Scientist: The target is a cysteine-rich CPCC domain-containing protein from Bacillota: MKKYRCLCCGNLTLATRAEYDICPVCFWEDDAYLMLDGDEMRFLYYEQKPLPEDLLNLHSGANHGLTLKEGQQNYKAFGACEKEMIPHVRKPKPFEKS

The starting antibody Fv, numbered sequentially along each chain, is: VH: QVQLQESGPGLVKPSETLSLTCTVSGFSVGDQNWHWVRQAPGKGLEWLGVIIPSESTAYNTPFTSRLTISVDTSKNQFSLKLSSVTAADTAVYYCARFRGKAYDHWGQGTLVTVSS VL: EIVLTQSPDFQSVTPKEKVTITCRASQSVGTALHWYQQKPDQSPKLLIKHASTLESGIPSRFSGSGSGTDFTLTINSLEAEDAATYYCQQPMIFGPTFGQGTKLEIK

A model of the two together, with the target as the first chain:
């Protein structure tokens, strides 16, 4: 069963791409803004490389107007995509980190 | 294939606790967002609450003092307890999976009647 | 709380006609608005997600439109099996709300 990495926290938590699934680790909603050239530009390819700056700076309506860059910075700082989600997050499981 | 099945007593006396269980197959109960929704006879749908993978919960405001939602990962189930019931709590109770910001799977529903 | 108000509450309809049901939100929900169909004694079924995206397996005679506060579900060429109650929903995970429902019956 294939899992997709959350673009915010990088953990393998999502069952689908760009269908608004909510990552259980950081609570980022995986909206459709990240379908570059169809799904050939998978986030796994970008996880080991810097994401394009125009992708990082897209405002996500599903995430209350946050950019992906802001969500990533928030996750690094306090473990959630935004402060309001801190009570709802969890630590990644070992198999989600790989 | 995700499947949800509600179970519990169909009749509850006033002032007692309504207790329902949703058995989940096809997915681990710990990996998804699970909601309870009810529908009084002839009425519309009413959201009761949610439990998410962190086991954090949120409840609809009228129910915050009476409602508990919990998960049992060993049985792959999540549950609802509604205390101090009255006839106004008579309804069909549904469990549902929330994914992609929609209820994509529902249980069949179970009628609970609150009556002496 | 975001209140959703549907119109009409009830409509008696003739097969093959076009039917329009509206949903108005008390504040903007962007495109985060879903439609469900519920037949008597059945659980609800997702029809339309995100205002206009048809769920897999739903007949193409169903369509949705709108954004912000005003949304429409349309049934082109109604069929007898479409007699049901229809609900709109805004899907905030920590406080989803439903419209009061629109019941369609066949004349």
């Amino acid at each position: 069963m294939k899992k997709y990495r959350c673009l915010c926290c990088g953990n393998l938590t999502l069952a689908t791409r760009a269908e608004y699934d909510i990552c259980p680790v950081c609570f980022w909603e995986d909206d459709a803004y990240l379908m570059l050239d169809g799904d050939e530009m998978r986030f796994l390819y970008y996880e080991q490389k810097p994401l394009p700056e125009d992708l990082l700076n897209l405002h996500s309506g599903a995430n209350h107007g946050l950019t992906l860059k802001e969500g990533q910075q928030n996750y690094k700082a306090f473990g959630a995509c935004e402060k309001e989600m801190i009570p709802h997050v969890r630590k990644p499981k070992p198999f989600e980190k790989s | 294939q995700v499947q949800l099945q509600e179970s519990g007593p169909g009749l509850v006396k006033p002032s007692e606790t309504l207790s329902l269980t949703c058995t989940v197959s096809g997915f681990s109960v710990g990996d998804q967002n699970w909601h309870w929704v009810r529908q009084a006879p002839g009425k519309g749908l009413e959201w009761l609450g949610v439990i998410i993978p962190s086991e954090s919960t949120a409840y609809n405001t009228p129910f915050t003092s009476r409602l508990t939602i919990s998960v049992d990962t060993s049985k792959n189930q999540f549950s609802l307890k509604l205390s101090s019931v009255t006839a106004a709590d008579t309804a069909v109770y549904y469990c549902a999976r929330f994914r992609g910001k929609a209820y994509d799977h529902w249980g069949q529903g179970t009628l609970v009647t609150v009556s002496s | 709380e975001i209140v959703l108000t549907q119109s009409p509450d009830f409509q008696s309809v003739t097969p093959k006609e076009k039917v329009t049901i509206t949903c108005r939100a008390s504040q903007s929900v962007g495109t985060a608005l879903h439609w469900y169909q519920q037949k008597p004694d059945q659980s609800p079924k997702l029809l339309i997600k995100h205002a206009s995206t048809l769920e897999s397996g739903i007949p193409s005679r169903f369509s949705g439109s709108g954004s912000g506060t005003d949304f429409t579900l349309t049934i082109n060429s109604l069929e007898a099996e479409d007699a049901a109650t229809y609900y709109c929903q805004q899907p905030m995970i920590f406080g989803p709300t439903f419209g009061q429902g629109t019941k369609l019956e066949i004349k």

Colleague: All structures here are computed, so every effect on binding is a prediction rather than a measurement.

Scientist: What does the first round's edit, heavy Ser54→Thr in CDR-H2, do?

Colleague: Predicted affinity is lower. Serine hydrogen-bonds to the backbone of target His88. Threonine keeps a hydroxyl, but its extra methyl may crowd that bond; the variant has no reliable pose to confirm this.

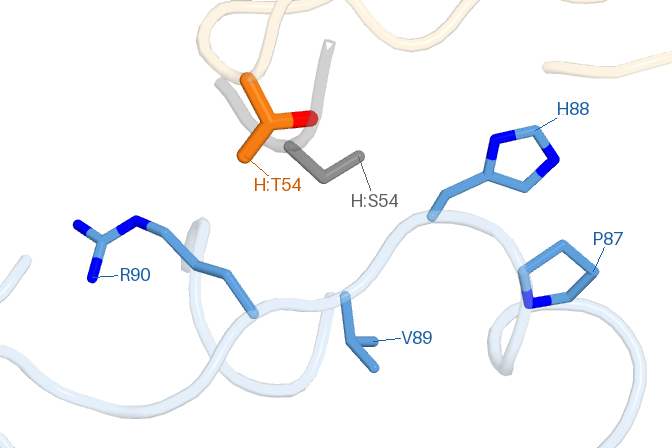
Heavy Ser54→Thr near target His88, with the old side chain gray, the new one orange and target residues blue. Throughout, dashed lines are the polar contacts of just the one model drawn; the description keeps to bonds found in a majority of the models.

Scientist: And heavy Asn33→Tyr + light Phe94→Ser?

Colleague: The predicted effect is strongly negative. Heavy Asn33, in CDR-H1, has no lasting contact, while light Phe94, in CDR-L3, rests against target Phe27 and His88. Serine would forfeit that aromatic surface, but the binding geometry is uncertain, and this round alone cannot separate the edits.

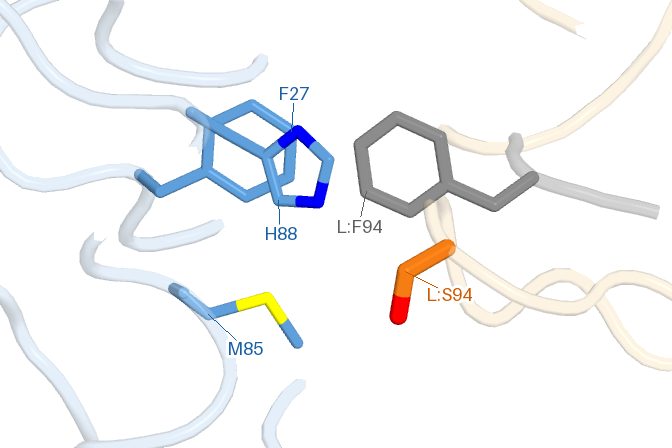
Light Phe94→Ser beside target Phe27, Met85 and His88.

Scientist: What about heavy Pro53→Met + heavy Lys101→Tyr?

Colleague: Predicted affinity is much lower. The CDR-H2 proline sits against target Pro24, and the CDR-H3 lysine lies along target Tyr20 and forms a salt bridge with Glu29. No dependable pose emerges, though losing either the proline's rigidity or the lysine's charge could matter.

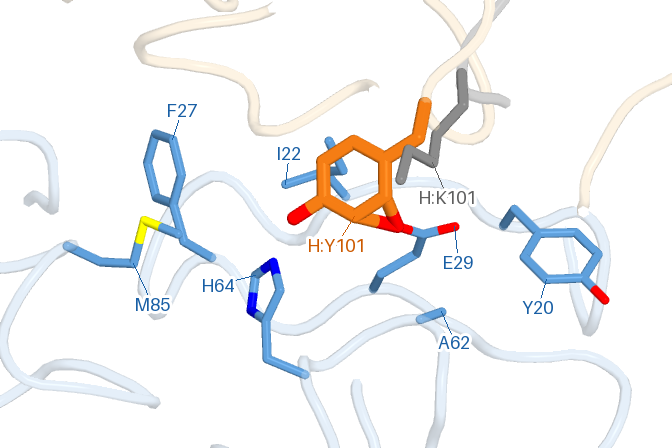
Heavy Lys101→Tyr with target residues including Tyr20 and Glu29.

Scientist: How does heavy Asn33→Tyr fare alone?

Colleague: Its predicted effect is strongly positive, making this the current lead. Where asparagine held nothing steadily, tyrosine lays its ring against target Ile22 and Phe27 and hydrogen-bonds to the Ile22 backbone. This also implicates light Phe94→Ser in the earlier pair's loss.

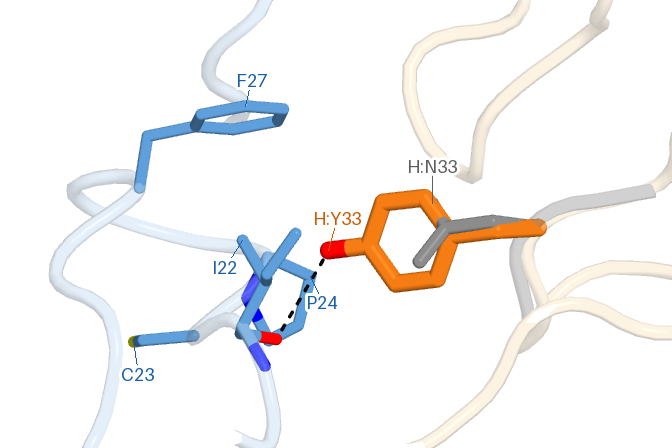
Heavy Asn33→Tyr beside target Ile22, Cys23, Pro24 and Phe27.

Scientist: From there, what does heavy Tyr33→His give?

Colleague: Lower predicted affinity. Histidine still meets target Ile22 and Phe27, but the backbone hydrogen bond disappears, probably because the shorter side chain cannot reach. Heavy Gly100 also loses the hydrogen bond from its backbone to target Asp21.

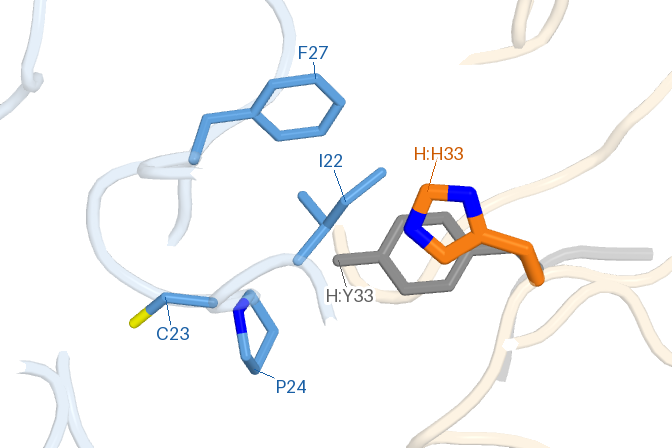
Heavy Tyr33→His near target Ile22 and Phe27.

Scientist: And heavy Ser54→Arg?

Colleague: The predicted effect is sharply negative. The variant cannot be placed with confidence, so its contacts are unknown. A long, charged side chain may not fit where serine bonds to the backbone of target His88.

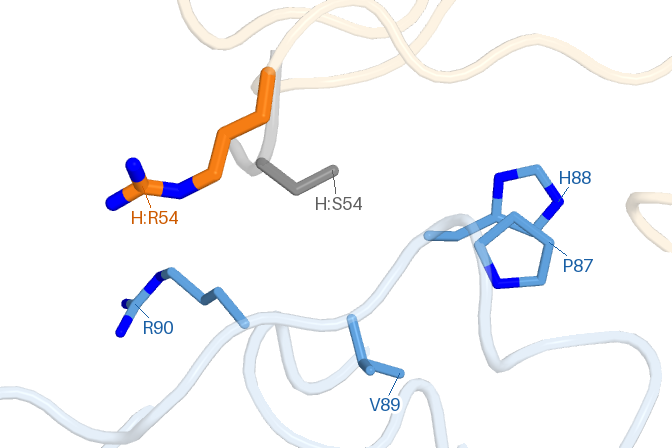
Heavy Ser54→Arg beside target Pro87, His88, Val89 and Arg90.

Scientist: What happens with heavy Ile52→Phe, in the same loop?

Colleague: Predicted affinity is higher, and the edit joins the current lead. Both side chains touch target Phe27 and His88, but a flat ring plausibly fits those rings better than a branched chain does. Nearby, light Phe94 trades its contact with target Phe27 for one with Met85.

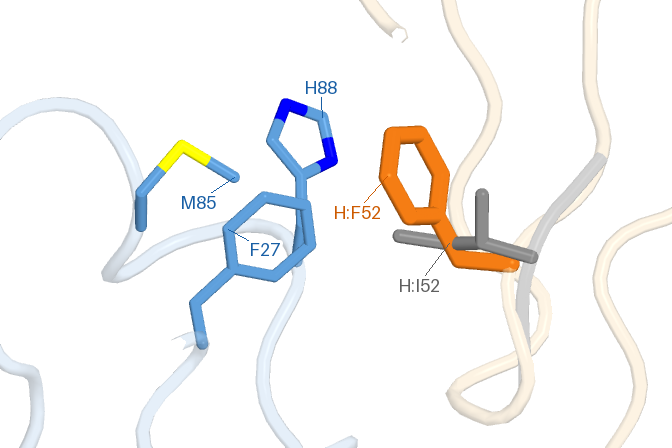
Heavy Ile52→Phe with target Phe27, Met85 and His88.

Scientist: How about heavy Phe52→Tyr + light His50→Phe?

Colleague: Together they give far lower predicted affinity. The new heavy tyrosine still meets target Phe27 and His88, and light position 50, in CDR-L2, still meets target Tyr20. The contacts don't explain the drop, and neither edit can be singled out.

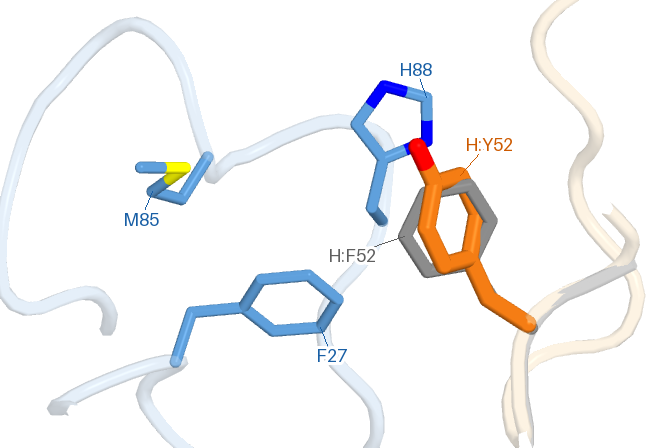
Heavy Phe52→Tyr near target Phe27, Met85 and His88.

Scientist: And heavy Phe52→Leu + heavy Lys101→Arg?

Colleague: That pair has a negative predicted effect. Leucine stays against target Phe27 and His88, while arginine keeps target Tyr20 and the Glu29 salt bridge and adds Ala62. Heavy Ser56 stops packing against target His88, and light Phe94 moves from target Met85 back to Phe27. Looser packing around His88 could be responsible, but the edits are confounded here.

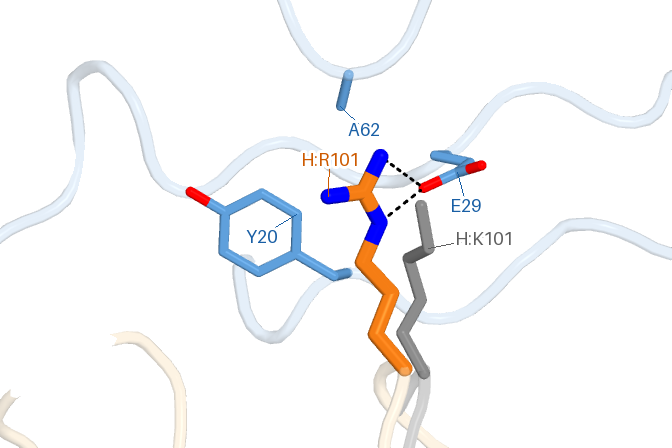
Heavy Lys101→Arg beside target Tyr20, Glu29 and Ala62.

Scientist: What does heavy Ser56→Phe do?

Colleague: Predicted affinity ends up much lower. This CDR-H2 serine nestles against target His88 and hydrogen-bonds to it. Phenylalanine has no hydroxyl and may be too bulky, although there is no trustworthy pose to inspect.

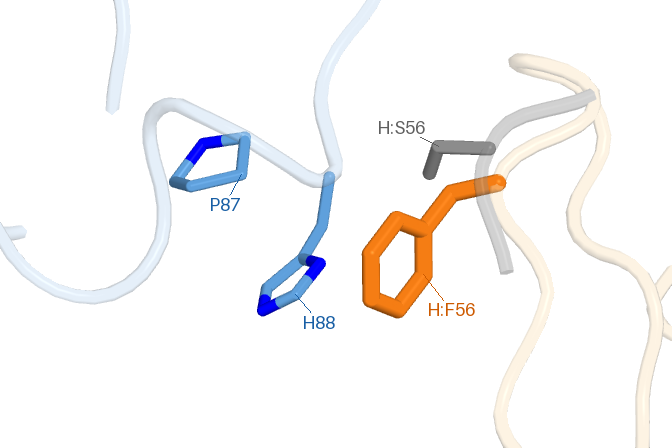
Heavy Ser56→Phe near target Pro87 and His88.

Scientist: And heavy Phe52→Leu by itself?

Colleague: The predicted effect is negative, so leucine suffices for a loss without the arginine. It retains target Phe27 and His88, and light Phe94 regains Phe27, but heavy Ser56 again loses its packing against target His88. As with isoleucine, an aliphatic chain seems to fit less well than phenylalanine.

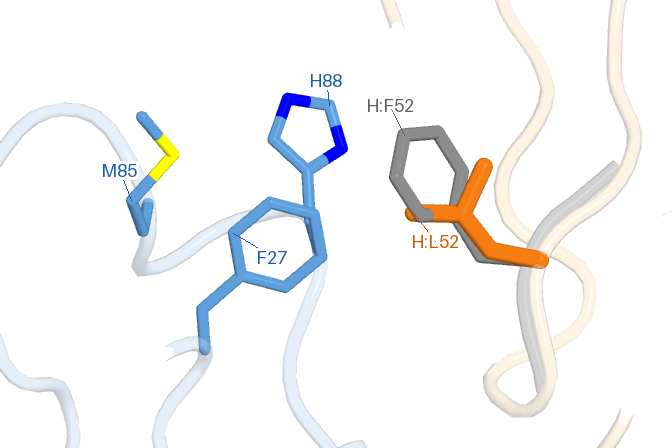
Heavy Phe52→Leu with target Phe27, Met85 and His88.

Scientist: What comes of heavy Phe98→Tyr + light Met92→Asn?

Colleague: Higher predicted affinity, and both edits enter the current lead. Heavy position 98, in CDR-H3, only grazes target Ile22 with either ring, and light position 92, in CDR-L3, has no stable contact before or after. Elsewhere, heavy Ser54 gains contact with target Val89, and light Phe94 with target Phe27. The benefit may therefore be indirect, and neither edit can take the credit alone.

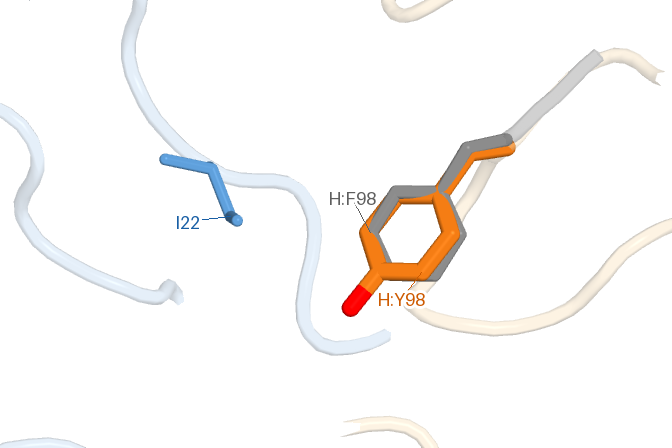
Heavy Phe98→Tyr beside target Ile22.

Scientist: How does heavy Ser54→Gly compare?

Colleague: Its predicted affinity is lower. Serine bonds to the backbone of target His88 and fits against Val89 and Arg90, whereas glycine merely brushes all three. Small size alone is apparently not enough.

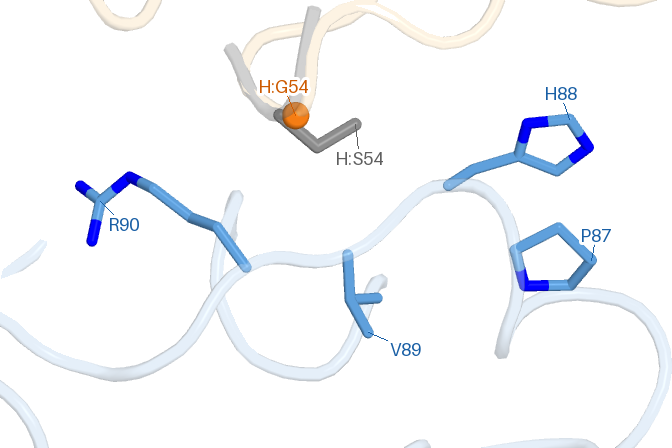
Heavy Ser54→Gly near target His88, Val89 and Arg90.

Scientist: And heavy Tyr33→Ala?

Colleague: There is a large negative predicted effect. Alanine loses both the packing and the backbone hydrogen bond at target Ile22. Heavy Asp31 and Ser54 also lose their contacts with target Arg90, though heavy Arg99 picks up target Asp21. Histidine kept the packing and cost less, suggesting that tyrosine's ring and hydroxyl both contribute.

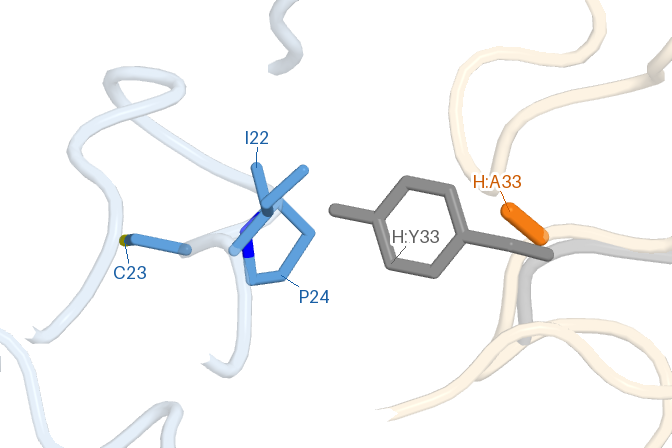
Heavy Tyr33→Ala beside target Ile22, Cys23 and Pro24.

Scientist: What about heavy Asp31→Arg + heavy Gly100→Ser?

Colleague: Predicted affinity is lower than the current lead's. The CDR-H1 aspartate forms salt bridges with target Arg90 and Lys93, despite the like charge of Glu96 nearby. In a shifted pose, arginine instead pairs with target Glu19 and Asp21 and contacts Ala15, Thr16 and the Ile22 backbone. Serine touches target Tyr20 in place of glycine's backbone bond to Asp21. Other contacts form too, but heavy Tyr33 loses its hydrogen bond and heavy Lys101 leaves target Tyr20, so the new arrangement seems not to repay its cost.

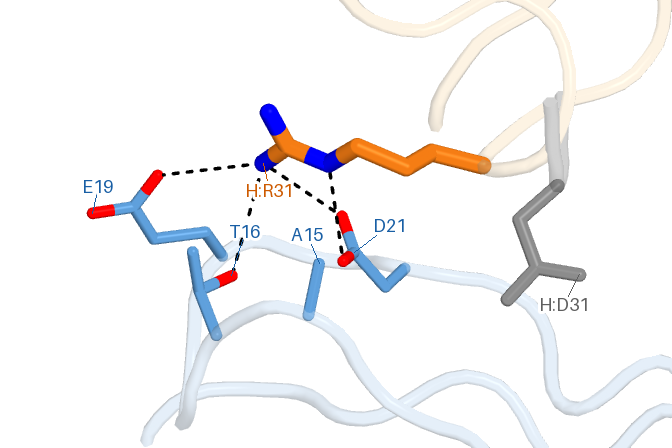
Heavy Asp31→Arg near target Ala15, Thr16, Glu19 and Asp21, with the old binder laid onto the new pose.

Scientist: And heavy Ser54→Tyr?

Colleague: The predicted effect is strongly negative. Tyrosine touches only target Arg90, giving up Val89 and the bond to the His88 backbone. Its hydroxyl probably sits too far out to replace serine's.

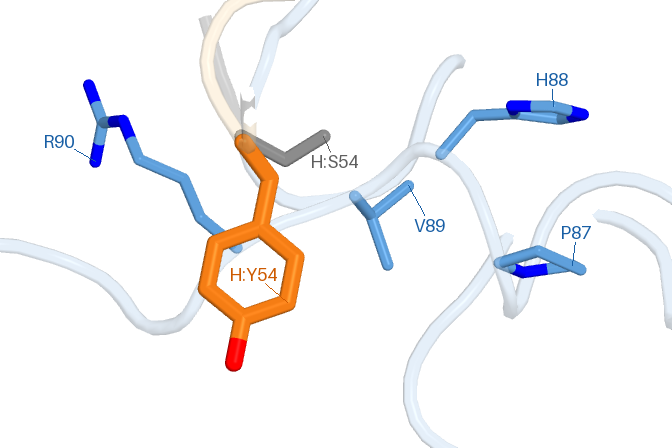
Heavy Ser54→Tyr with target His88, Val89 and Arg90.

Scientist: What does heavy Lys101→Arg do alone?

Colleague: Predicted affinity is essentially unchanged, and the current lead keeps lysine. Both residues lie along target Tyr20 and form the Glu29 salt bridge, so either long, positive side chain appears to serve.

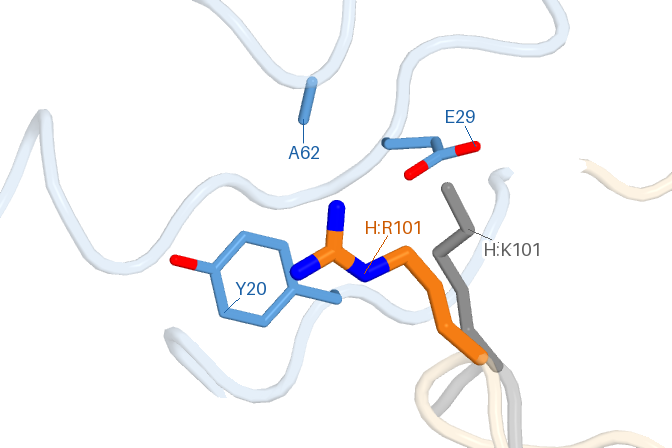
Heavy Lys101→Arg near target Tyr20, Glu29 and Ala62.

Scientist: Which design ranks highest overall?

Colleague: The one carrying heavy Asn33→Tyr + heavy Ile52→Phe + heavy Phe98→Tyr + light Met92→Asn. Its predicted affinity is far higher than the start's, and its interface is modeled with confidence. Its sequence is: VH: QVQLQESGPGLVKPSETLSLTCTVSGFSVGDQYWHWVRQAPGKGLEWLGVIFPSESTAYNTPFTSRLTISVDTSKNQFSLKLSSVTAADTAVYYCARYRGKAYDHWGQGTLVTVSS VL: EIVLTQSPDFQSVTPKEKVTITCRASQSVGTALHWYQQKPDQSPKLLIKHASTLESGIPSRFSGSGSGTDFTLTINSLEAEDAATYYCQQPNIFGPTFGQGTKLEIK

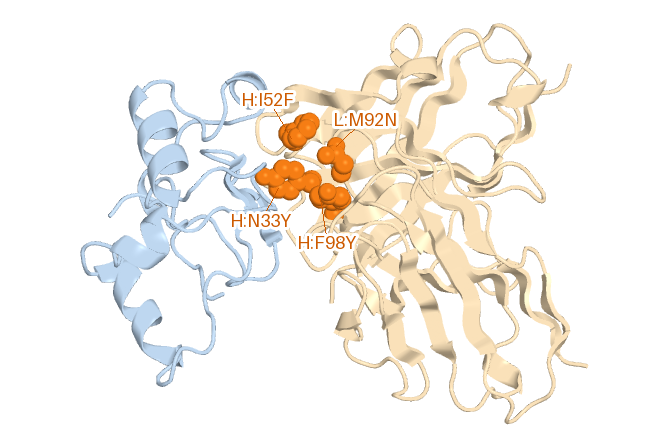
The whole final complex, with the target pale blue, the binder pale orange and side chains that differ from the start as orange spheres.

Scientist: So what does this target want from a binder?

Colleague: The predictions favor aromatic packing around target Ile22, Phe27 and His88. That means tyrosine at heavy 33, where it also reaches the target backbone, and phenylalanine at heavy 52 and light 94. Beside these rings, they favor serines at heavy 54 and 56, small enough to hydrogen-bond closely with target His88.

The preferred models also match charges, with lysine or arginine at heavy 101 facing target Glu29, and heavy Asp31 facing target Arg90 and Lys93. Support for heavy Asp31, Pro53, Tyr98 and Gly100, and for light His50 and Asn92, is less direct, since each changes only within a pair.

The predictions argue against shrinking heavy Tyr33 or light Phe94, putting an aliphatic chain at heavy 52, enlarging either serine, or reducing heavy Ser54 to glycine.